# Fitting a nanobody to a mixed surface on ribose 5-phosphate isomerase B

A surface that mixes hydrocarbon with polar groups makes competing demands. A binder gains by covering the nonpolar parts, but every amide, hydroxyl or charge it buries loses water and needs a new partner. This site on ribose 5-phosphate isomerase B, from Bacteria candidate phyla, poses that problem across several helices and adjoining loops.

Target sequence: MIYLGADHRGYNLKEEIKKFLTENGQSFEDMGNFKYDQNDDYTDFAKLVAEKVSQNPESDKGILICGSGVGVDIAANKFRGVRSALADDIETAKQSREHDDTNVLSLPSDEVDFALAQKIVSVWLSTPFSNGEKYKRRIDKME

The binder is a nanobody of 113 residues.

Starting sequence: EVQLVESGGGVVQPGGSLRLSCVASRIISDYFVRAWYRQTPGNQRDWLATIFESGPTNYADSVKGRFTVSRDNAKNTVYLQMNSLRPEDTALYYCRDALNNYWGQGTLVTVSS

Co-folded model of the target and the binder:
């Protein structure tokens, strides 16, 4: 399952990502926000997504969006088993999957428009972990 | 810019099979999402299947188990294998580059006796 979350600064980008996922038959669950509210806190939505991913970190994934991406990335990484990557380009997102087996993608709506976001998301979702022994060892040290 | 060309349509009896091809004009693409749609006169295009860059595929319930999407990167081609065809599968079939929103011109599939 893919879980989505965004604060007010990520709301529009989250809604466009939902359209892209729907148009390509990808199931997801939107954890909020559900409306633009300039007073909401990114922490609330990051926790909802990270809690779900933490329960099944090997199979479930999350996509989090705020203005800089930094806040949701930090919040998500406080959950055991969650490995969030902050990515504003395709190669970083791809490498985060191949090398770090990331299960949450944090996107900066201030730096990434929808055209770039859909490429980042599609590559991140479709790139498998490489299963290299050195990468497994490094991940084990984080846990 | 990407141009998409579908081929492989034709007339087939119910229960038959066809394989559609979608060739992209660019030789190299590092990132793609390719989708198949179909359209009957007077209706919107219906999504059928999507294949993502590294191989994952999604299918509409109406074709799941009968249709299979695949790719050949060396030929820059995506295929739609259609089995157990039914008269309601008669439509114009389109290939789409979902990341850049390019559509092919379509290939006609007719399923009838």
């Amino acid at each position: 399952m893919i879980y989505l979350g965004a604060d007010h600064r990520g709301y529009n980008l989250k809604e466009e990502i939902k359209k892209f996922l729907t148009e390509n038959g990808q199931s997801f669950e939107d954890m909020g926000n559900f409306k633009y509210d300039q007073n909401d806190d990114y922490t609330d939505f990051a926790k909802l997504v990270a809690e779900k991913v933490s329960q099944n970190p090997e199979s479930d994934k999350g996509i989090l969006i705020c203005g800089s991406g930094v806040g949701v990335d930090i919040a998500a990484n406080k959950f055991r088993g969650v490995r969030s990557a902050l990515a504003d380009d395709i190669e970083t997102a791809k490498q985060s999957r191949e090398h770090d087996d990331t299960n949450v993608l944090s996107l900066p709506s201030d730096e990434v428009d929808f055209a770039l976001a859909q490429k980042i998301v599609s590559v991140w979702l479709s790139t498998p972990f490489s299963n290299g022994e050195k990468y497994k060892r490094r991940i084990d040290k984080m846990e | 810019e990407v141009q998409l060309v579908e081929s492989g349509g034709g007339v087939v009896q119910p229960g038959g099979s066809l394989r559609l091809s979608c060739v992209a004009s660019r030789i190299i693409s590092d990132y793609f999402v390719r989708a198949w749609y179909r359209q009957t006169p007077g209706n919107q295009r219906d999504w059928l299947a999507t294949i993502f860059e590294s191989g994952p595929t999604n299918y509409a319930d109406s074709v799941k188990g009968r249709f299979t999407v695949s790719r050949d990167n060396a030929k820059n081609t995506v295929y739609l294998q259609m089995n157990s065809l039914r008269p309601e599968d008669t439509a114009l079939y389109y290939c789409r580059d979902a990341l850049n929103n390019y559509w092919g011109q379509g290939t006609l599939v007719t399923v009838s006796s």

Numbering runs sequentially along each chain, without an antibody scheme. All structures here are modelled, and every verdict on binding comes from a computed score rather than an experiment. Each trial mutates the best design so far, called the parent, and is compared with it.

## Around the target's 23–26 segment

Trial 1 makes N58L in CDR2, and predicted affinity falls sharply. In the parent, N58 hydrogen-bonds to the backbone of target N24 and rests against G25. Leucine is similar in size but cannot make that bond, which may be why the variant has no reliable placement on the target.

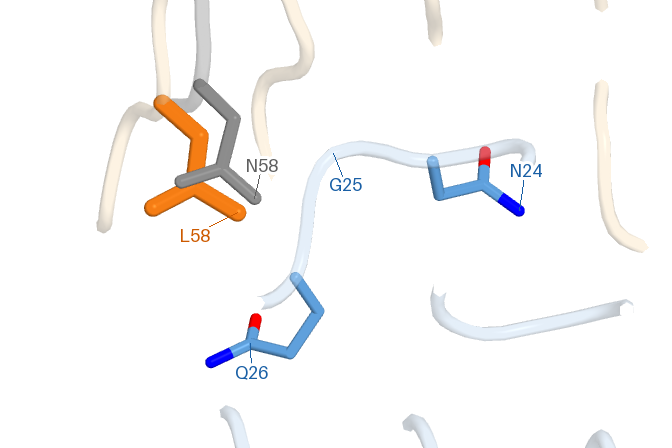
N58L beside target N24, G25 and Q26, with the old side chain gray, the new one orange and target residues blue. These views use one predicted model apiece and draw its polar contacts as dashes; only those that persist from model to model count as bonds in the text.

Trial 2, R96E in CDR3, is far inferior by the score. R96 forms a salt bridge with target E23, and the mutation swaps that attraction for a pairing of negative charges. Repulsion is a plausible reason why no dependable pose emerges.

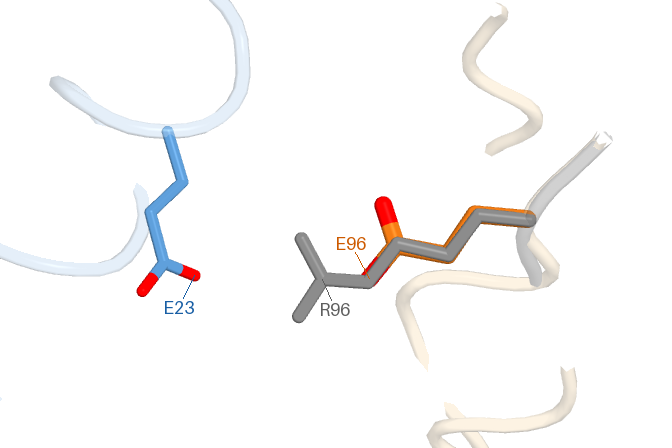
R96E and target E23, with the variant laid onto the parent's pose.

With N58G in trial 3, predicted affinity drops steeply. Glycine removes the side chain that meets target N24 and G25 and makes the backbone more flexible. The binding mode becomes uncertain, suggesting that this parent relies on the asparagine's contacts.

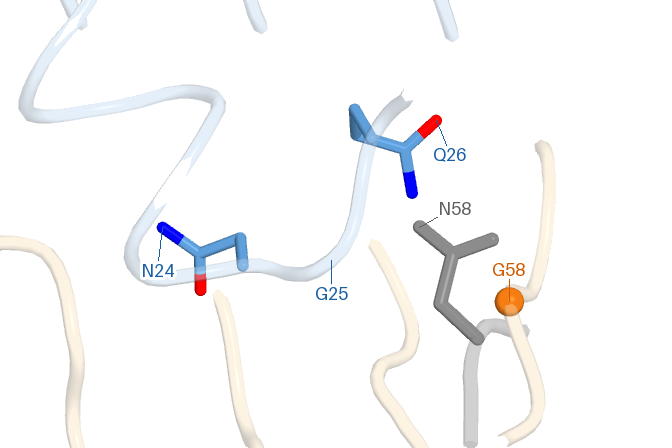
N58G near target N24, G25 and Q26.

Trial 4 introduces V33T in CDR1 and scores far below the parent. V33 only grazes target F20, N24 and S122, yet exchanging a methyl for a hydroxyl leaves no trustworthy pose. Such faint contacts do not explain the loss.

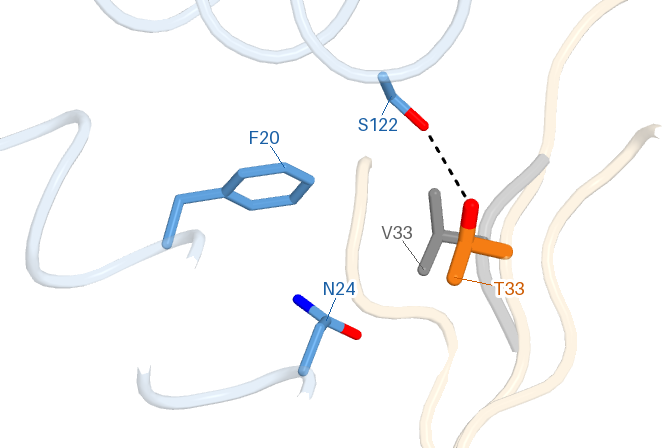
V33T with target F20, N24 and S122.

Trial 5 combines T50Y+S54L+N58R+A98G, and the result is much inferior by the score. In the parent's CDR2, T50 hydrogen-bonds to target N24, S54 to the backbone of S126, and N58 to the backbone of N24, while A98 in CDR3 makes little contact. Bulkier side chains replace all of these CDR2 bonding residues, and the complex cannot be modelled with confidence. No single mutation can be blamed.

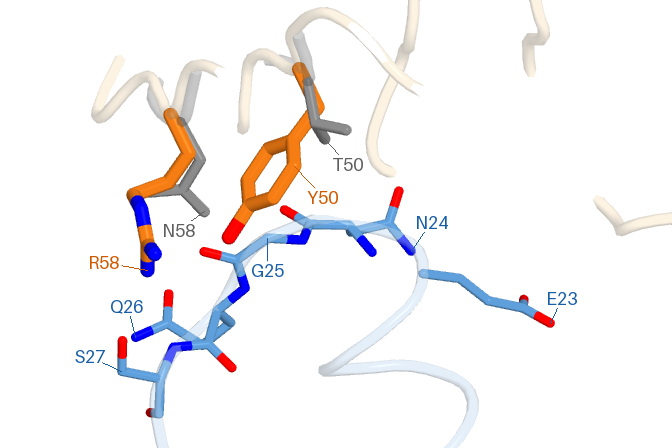
T50Y and N58R near target E23 through S27, with the variant laid onto the parent's pose.

## CDR2 and the target's 122–127 stretch

Trial 6 makes E53Y in CDR2, and predicted affinity rises sharply. The glutamate hardly reaches target S126, whereas tyrosine packs against V123 and hydrogen-bonds to T127. A ring with a polar tip seems well suited to a spot where a nonpolar side chain lies near a hydroxyl-bearing one. This variant becomes the parent.

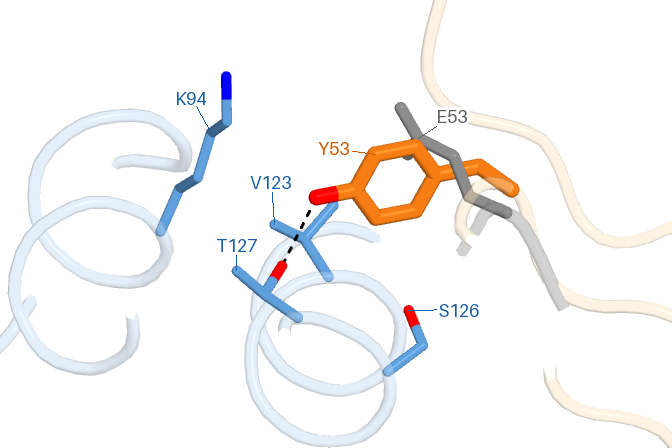
E53Y among target K94, V123, S126 and T127.

Next door, F52D in trial 7 proves far inferior by the score. F52 lies against target S122 and S126. Aspartate gives up that broad face and brings a charge that is costly to shield from water, which may account for the lack of a credible pose.

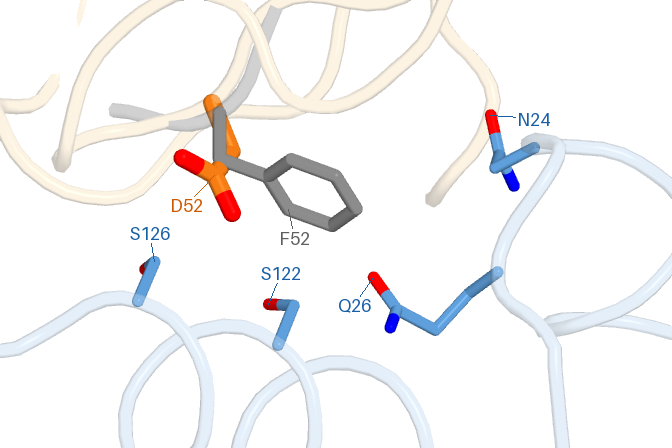
F52D near target N24, Q26, S122 and S126, with the variant laid onto the parent's pose.

Trial 8 brings F52Y+N58L+A98T+N100D, and the combination is superior by the score. Y52 retains the packing on target S122 and S126 and adds a hydrogen bond to Q26. L58 packs against Q26, giving up the asparagine's bonds to that residue and to the N24 backbone. In CDR3, T98 packs on and hydrogen-bonds to target N24, which alanine only brushed. D100 has no stable contact, where N100 grazed target K119.

Elsewhere, framework W47 gains a bond to the target's N24 backbone, T50 shifts its bond to that backbone, and R96 packs against E23. These new partners for N24 may explain why N58L is tolerated here despite its cost in trial 1. The gain belongs to the set, and all four mutations carry forward.

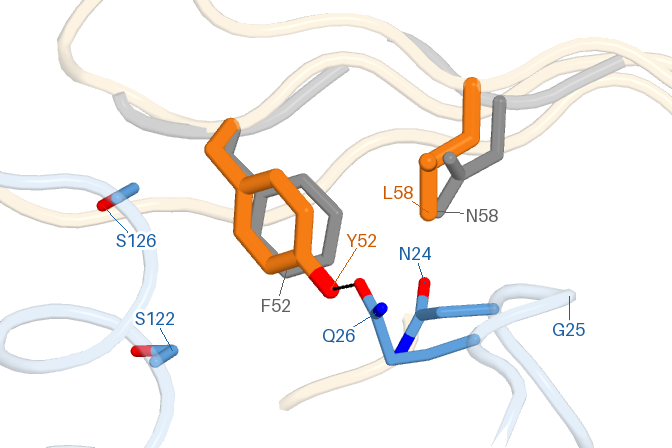
F52Y and N58L with target N24, G25, Q26, S122 and S126.

## CDR3 at E23 and F20

R96N, in trial 9, sends predicted affinity far down. Arginine both packs against target E23 and pairs with its charge, while asparagine is shorter and neutral. No reliable pose remains. Together with R96E, this suggests that avoiding repulsion is not enough and that the position needs positive charge, reach, or both.

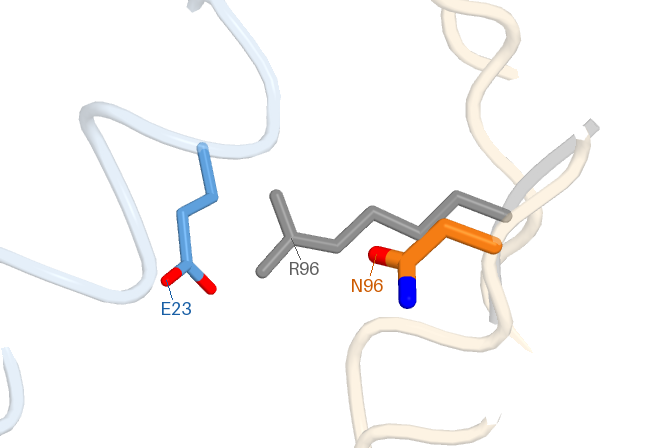
R96N opposite target E23.

Trial 10 makes Y53M+S54T+R96S+L99S and lands far beneath the parent's score. It removes the tyrosine that meets target V123 and T127, adds a branch to the serine bonded to S126, and eliminates the salt bridge to E23. It also shrinks L99, which covers target F20, Q118 and K119. The pose is unresolved; losing R96 could suffice, so little can be inferred about the other mutations.

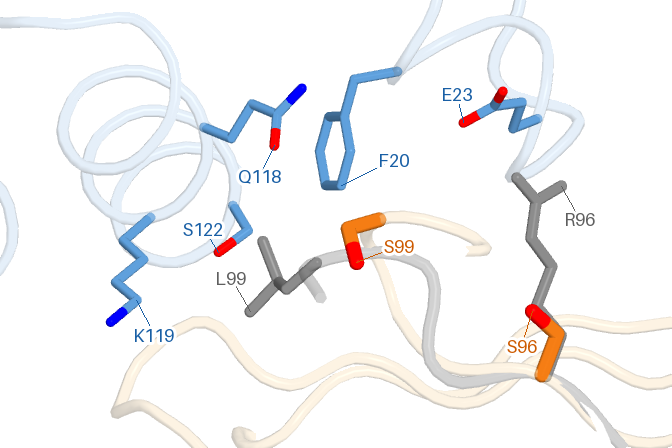
L99S and R96S near target F20, E23, Q118, K119 and S122, with the variant laid onto the parent's pose.

## The I90–V123 patch and the contacts around N24

In trial 11, Y31R in CDR1 causes a large fall in predicted affinity. Tyrosine spans target I90 and V123, but arginine keeps only I90. Binder Y53 also loses its contacts with V123 and T127, and W47 loses its bond to the N24 backbone. A flat ring probably covers this nonpolar patch better than a flexible, charged chain, and it may help seat Y53.

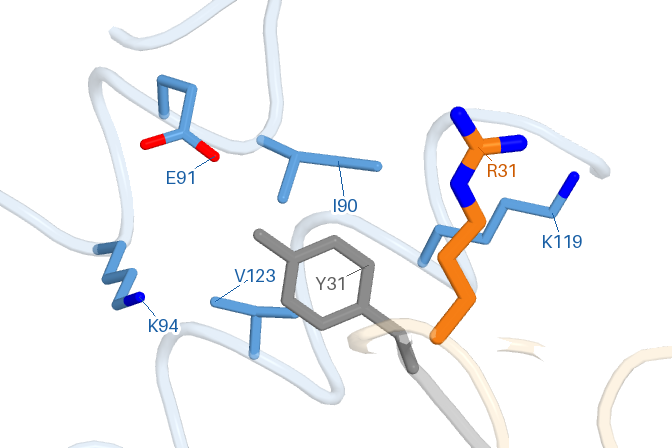
Y31R with target I90, E91, K94, K119 and V123.

Trial 12, T50S, is markedly inferior by the score. Serine keeps the packing and backbone bond at target N24 and even adds a bond to that residue, while binder V33 now packs on F20. However, W47 and Y53 lose the same contacts as in trial 11. The threonine methyl may help set the binder's orientation, a benefit that an extra local hydrogen bond does not replace.

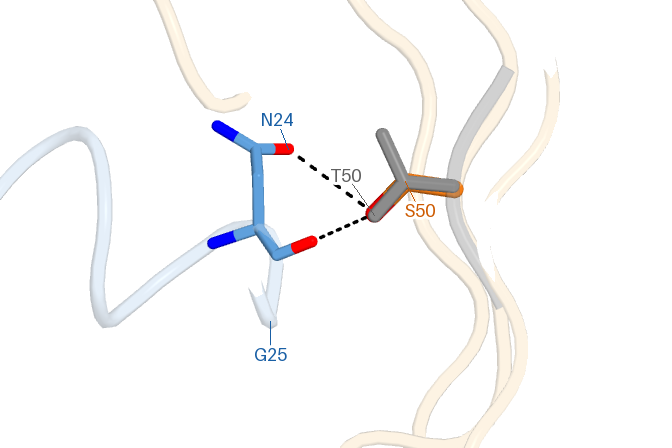
T50S beside target N24 and G25.

Predicted affinity falls a long way with Y52T in trial 13. The parent's tyrosine packs on target S122 and S126 and bonds to Q26, whereas the threonine variant has no dependable pose. Since phenylalanine is tolerated here and aspartate is not, the ring appears to matter more than having a hydroxyl.

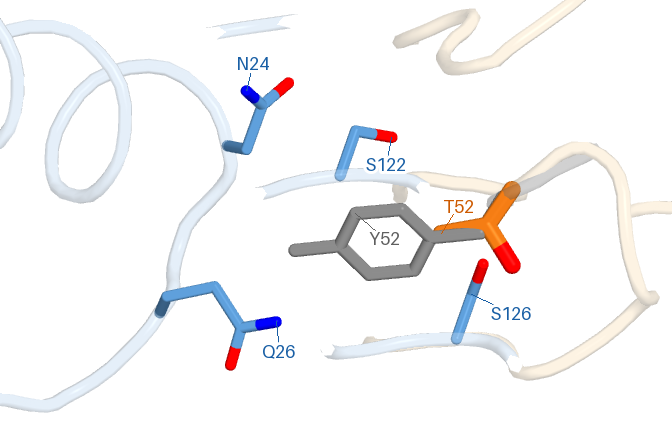
Y52T near target N24, Q26, S122 and S126.

Trial 14 makes T98V, and its score is far inferior to the parent's. Valine has nearly the shape of threonine but no hydroxyl. It packs on target F20 in place of bonding to and packing on N24, and the same W47 and Y53 contacts disappear. Earlier parents manage with alanine here, so the hydroxyl is not always required, but in this arrangement it seems to help hold the interface in register.

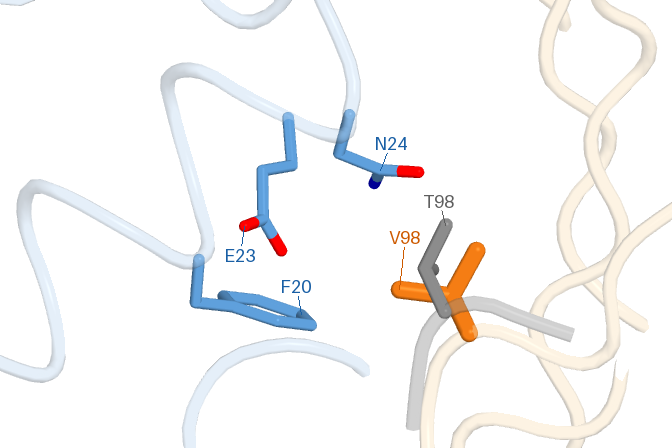
T98V with target F20, E23 and N24.

## Across the site from S126 to F20

With P56M in CDR2, trial 15 raises predicted affinity. Methionine packs on target S126, as proline does, and binder S54 now packs there too, although W47 loses its bond to the N24 backbone. A flexible side chain and a less constrained backbone may let the loop settle around S126, but the contacts only partly explain the gain. M56 is kept in the new parent.

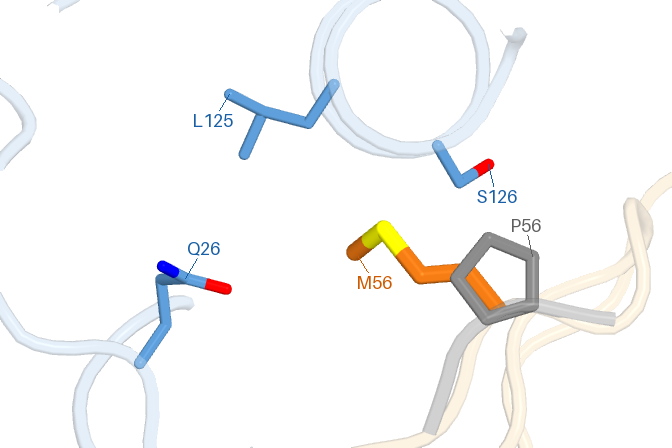
P56M near target Q26, L125 and S126.

Trial 16 makes T50A, which is much inferior by the score. Alanine loses the bond to the target's N24 backbone and scarcely touches that residue. Binder T98 picks up packing on F20, while R96 stops packing against E23. Taken with T50S, this suggests that threonine's full shape, methyl as well as hydroxyl, suits the position.

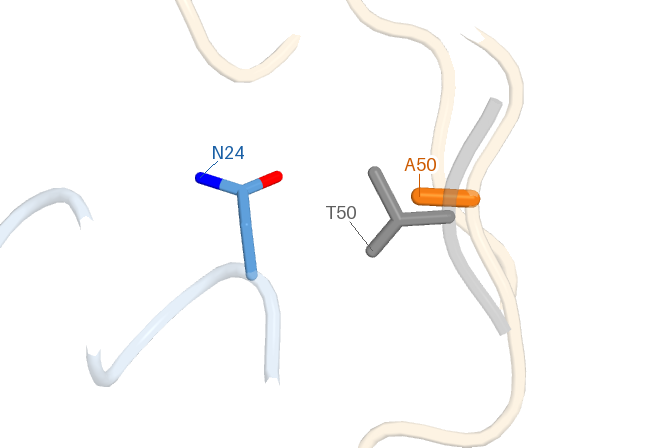
T50A beside target N24.

Trial 17 introduces Y52N+Y53N+R96N+L99N, and predicted affinity plunges. Small amides replace the rings that cover target S122, V123 and S126, the arginine paired with E23, and the leucine over F20. No convincing pose is found. R96N is already very damaging alone in trial 9, so the other mutations cannot be judged separately.

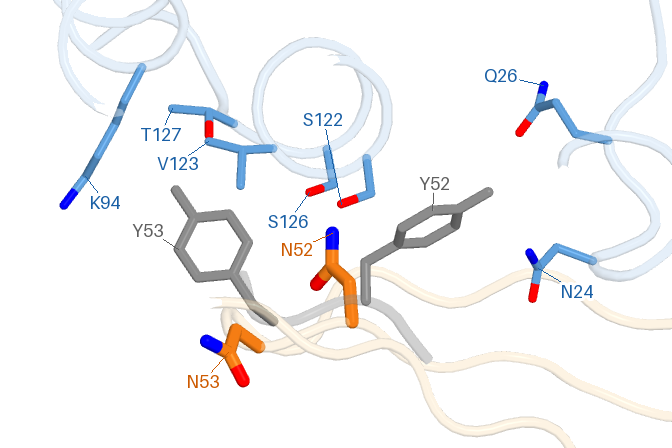
Y52N and Y53N among target N24, Q26, K94, S122, V123, S126 and T127, with the variant laid onto the parent's pose.

In trial 18, L99H lowers predicted affinity. Histidine preserves the packing on target F20, Q118 and K119, adds a hydrogen bond to S122, and bonds to Q118 through its own backbone. The contacts alone do not account for the decline. One possibility is that burying a polar ring beside F20 costs more than the new bonds repay.

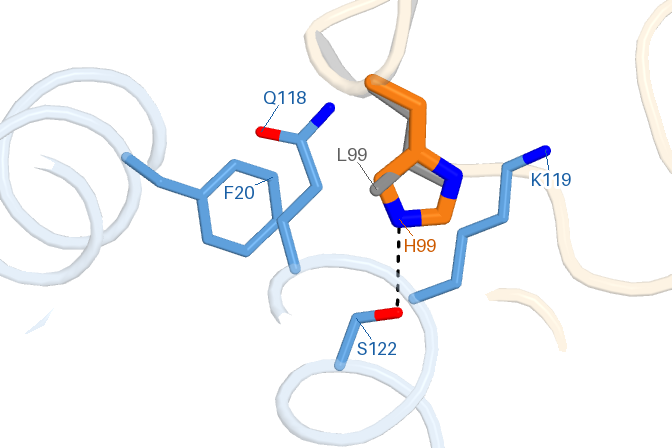
L99H with target F20, Q118, K119 and S122.

## The whole interface

The best design overall comes from trial 15 and carries F52Y+E53Y+P56M+N58L+A98T+N100D. It is far superior to the start by the score, and its interface is predicted with confidence.

Final sequence: EVQLVESGGGVVQPGGSLRLSCVASRIISDYFVRAWYRQTPGNQRDWLATIYYSGMTLYADSVKGRFTVSRDNAKNTVYLQMNSLRPEDTALYYCRDTLDNYWGQGTLVTVSS

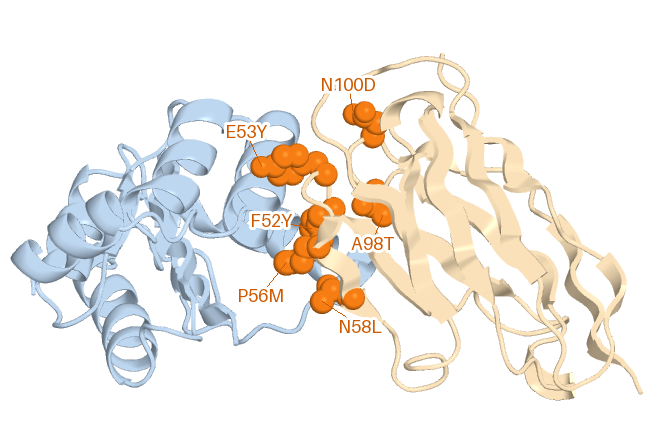
The final complex, with the target pale blue, the binder pale orange and side chains that differ from the start as orange spheres.

Along the target's 23–26 segment, the predictions favor a long, positive side chain at binder position 96 to pair with E23, whose backbone also bonds to framework Y37. Target N24 is best served by threonines at binder positions 50 and 98, with W47 packed alongside. Leucine at 58 fits against target Q26, but is tolerated only in company with other mutations.

Across the rest of the site, they favor aromatic rings: binder Y31 over target I90 and V123, Y52 over S122 and S126, and Y53 between V123 and T127. Binder S54 bonds to target S126, methionine is preferred to proline at 56, and leucine is preferred to histidine at 99 beside target F20.

The predictions argue against removing or reversing the charge at binder position 96, replacing the rings at 31 and 52 with charged or small polar side chains, and trimming the threonine at 50. Even the near matches in shape V33T and T98V are costly. An added hydrogen bond is favored only when the rest of the predicted fit, including its nonpolar packing, holds up.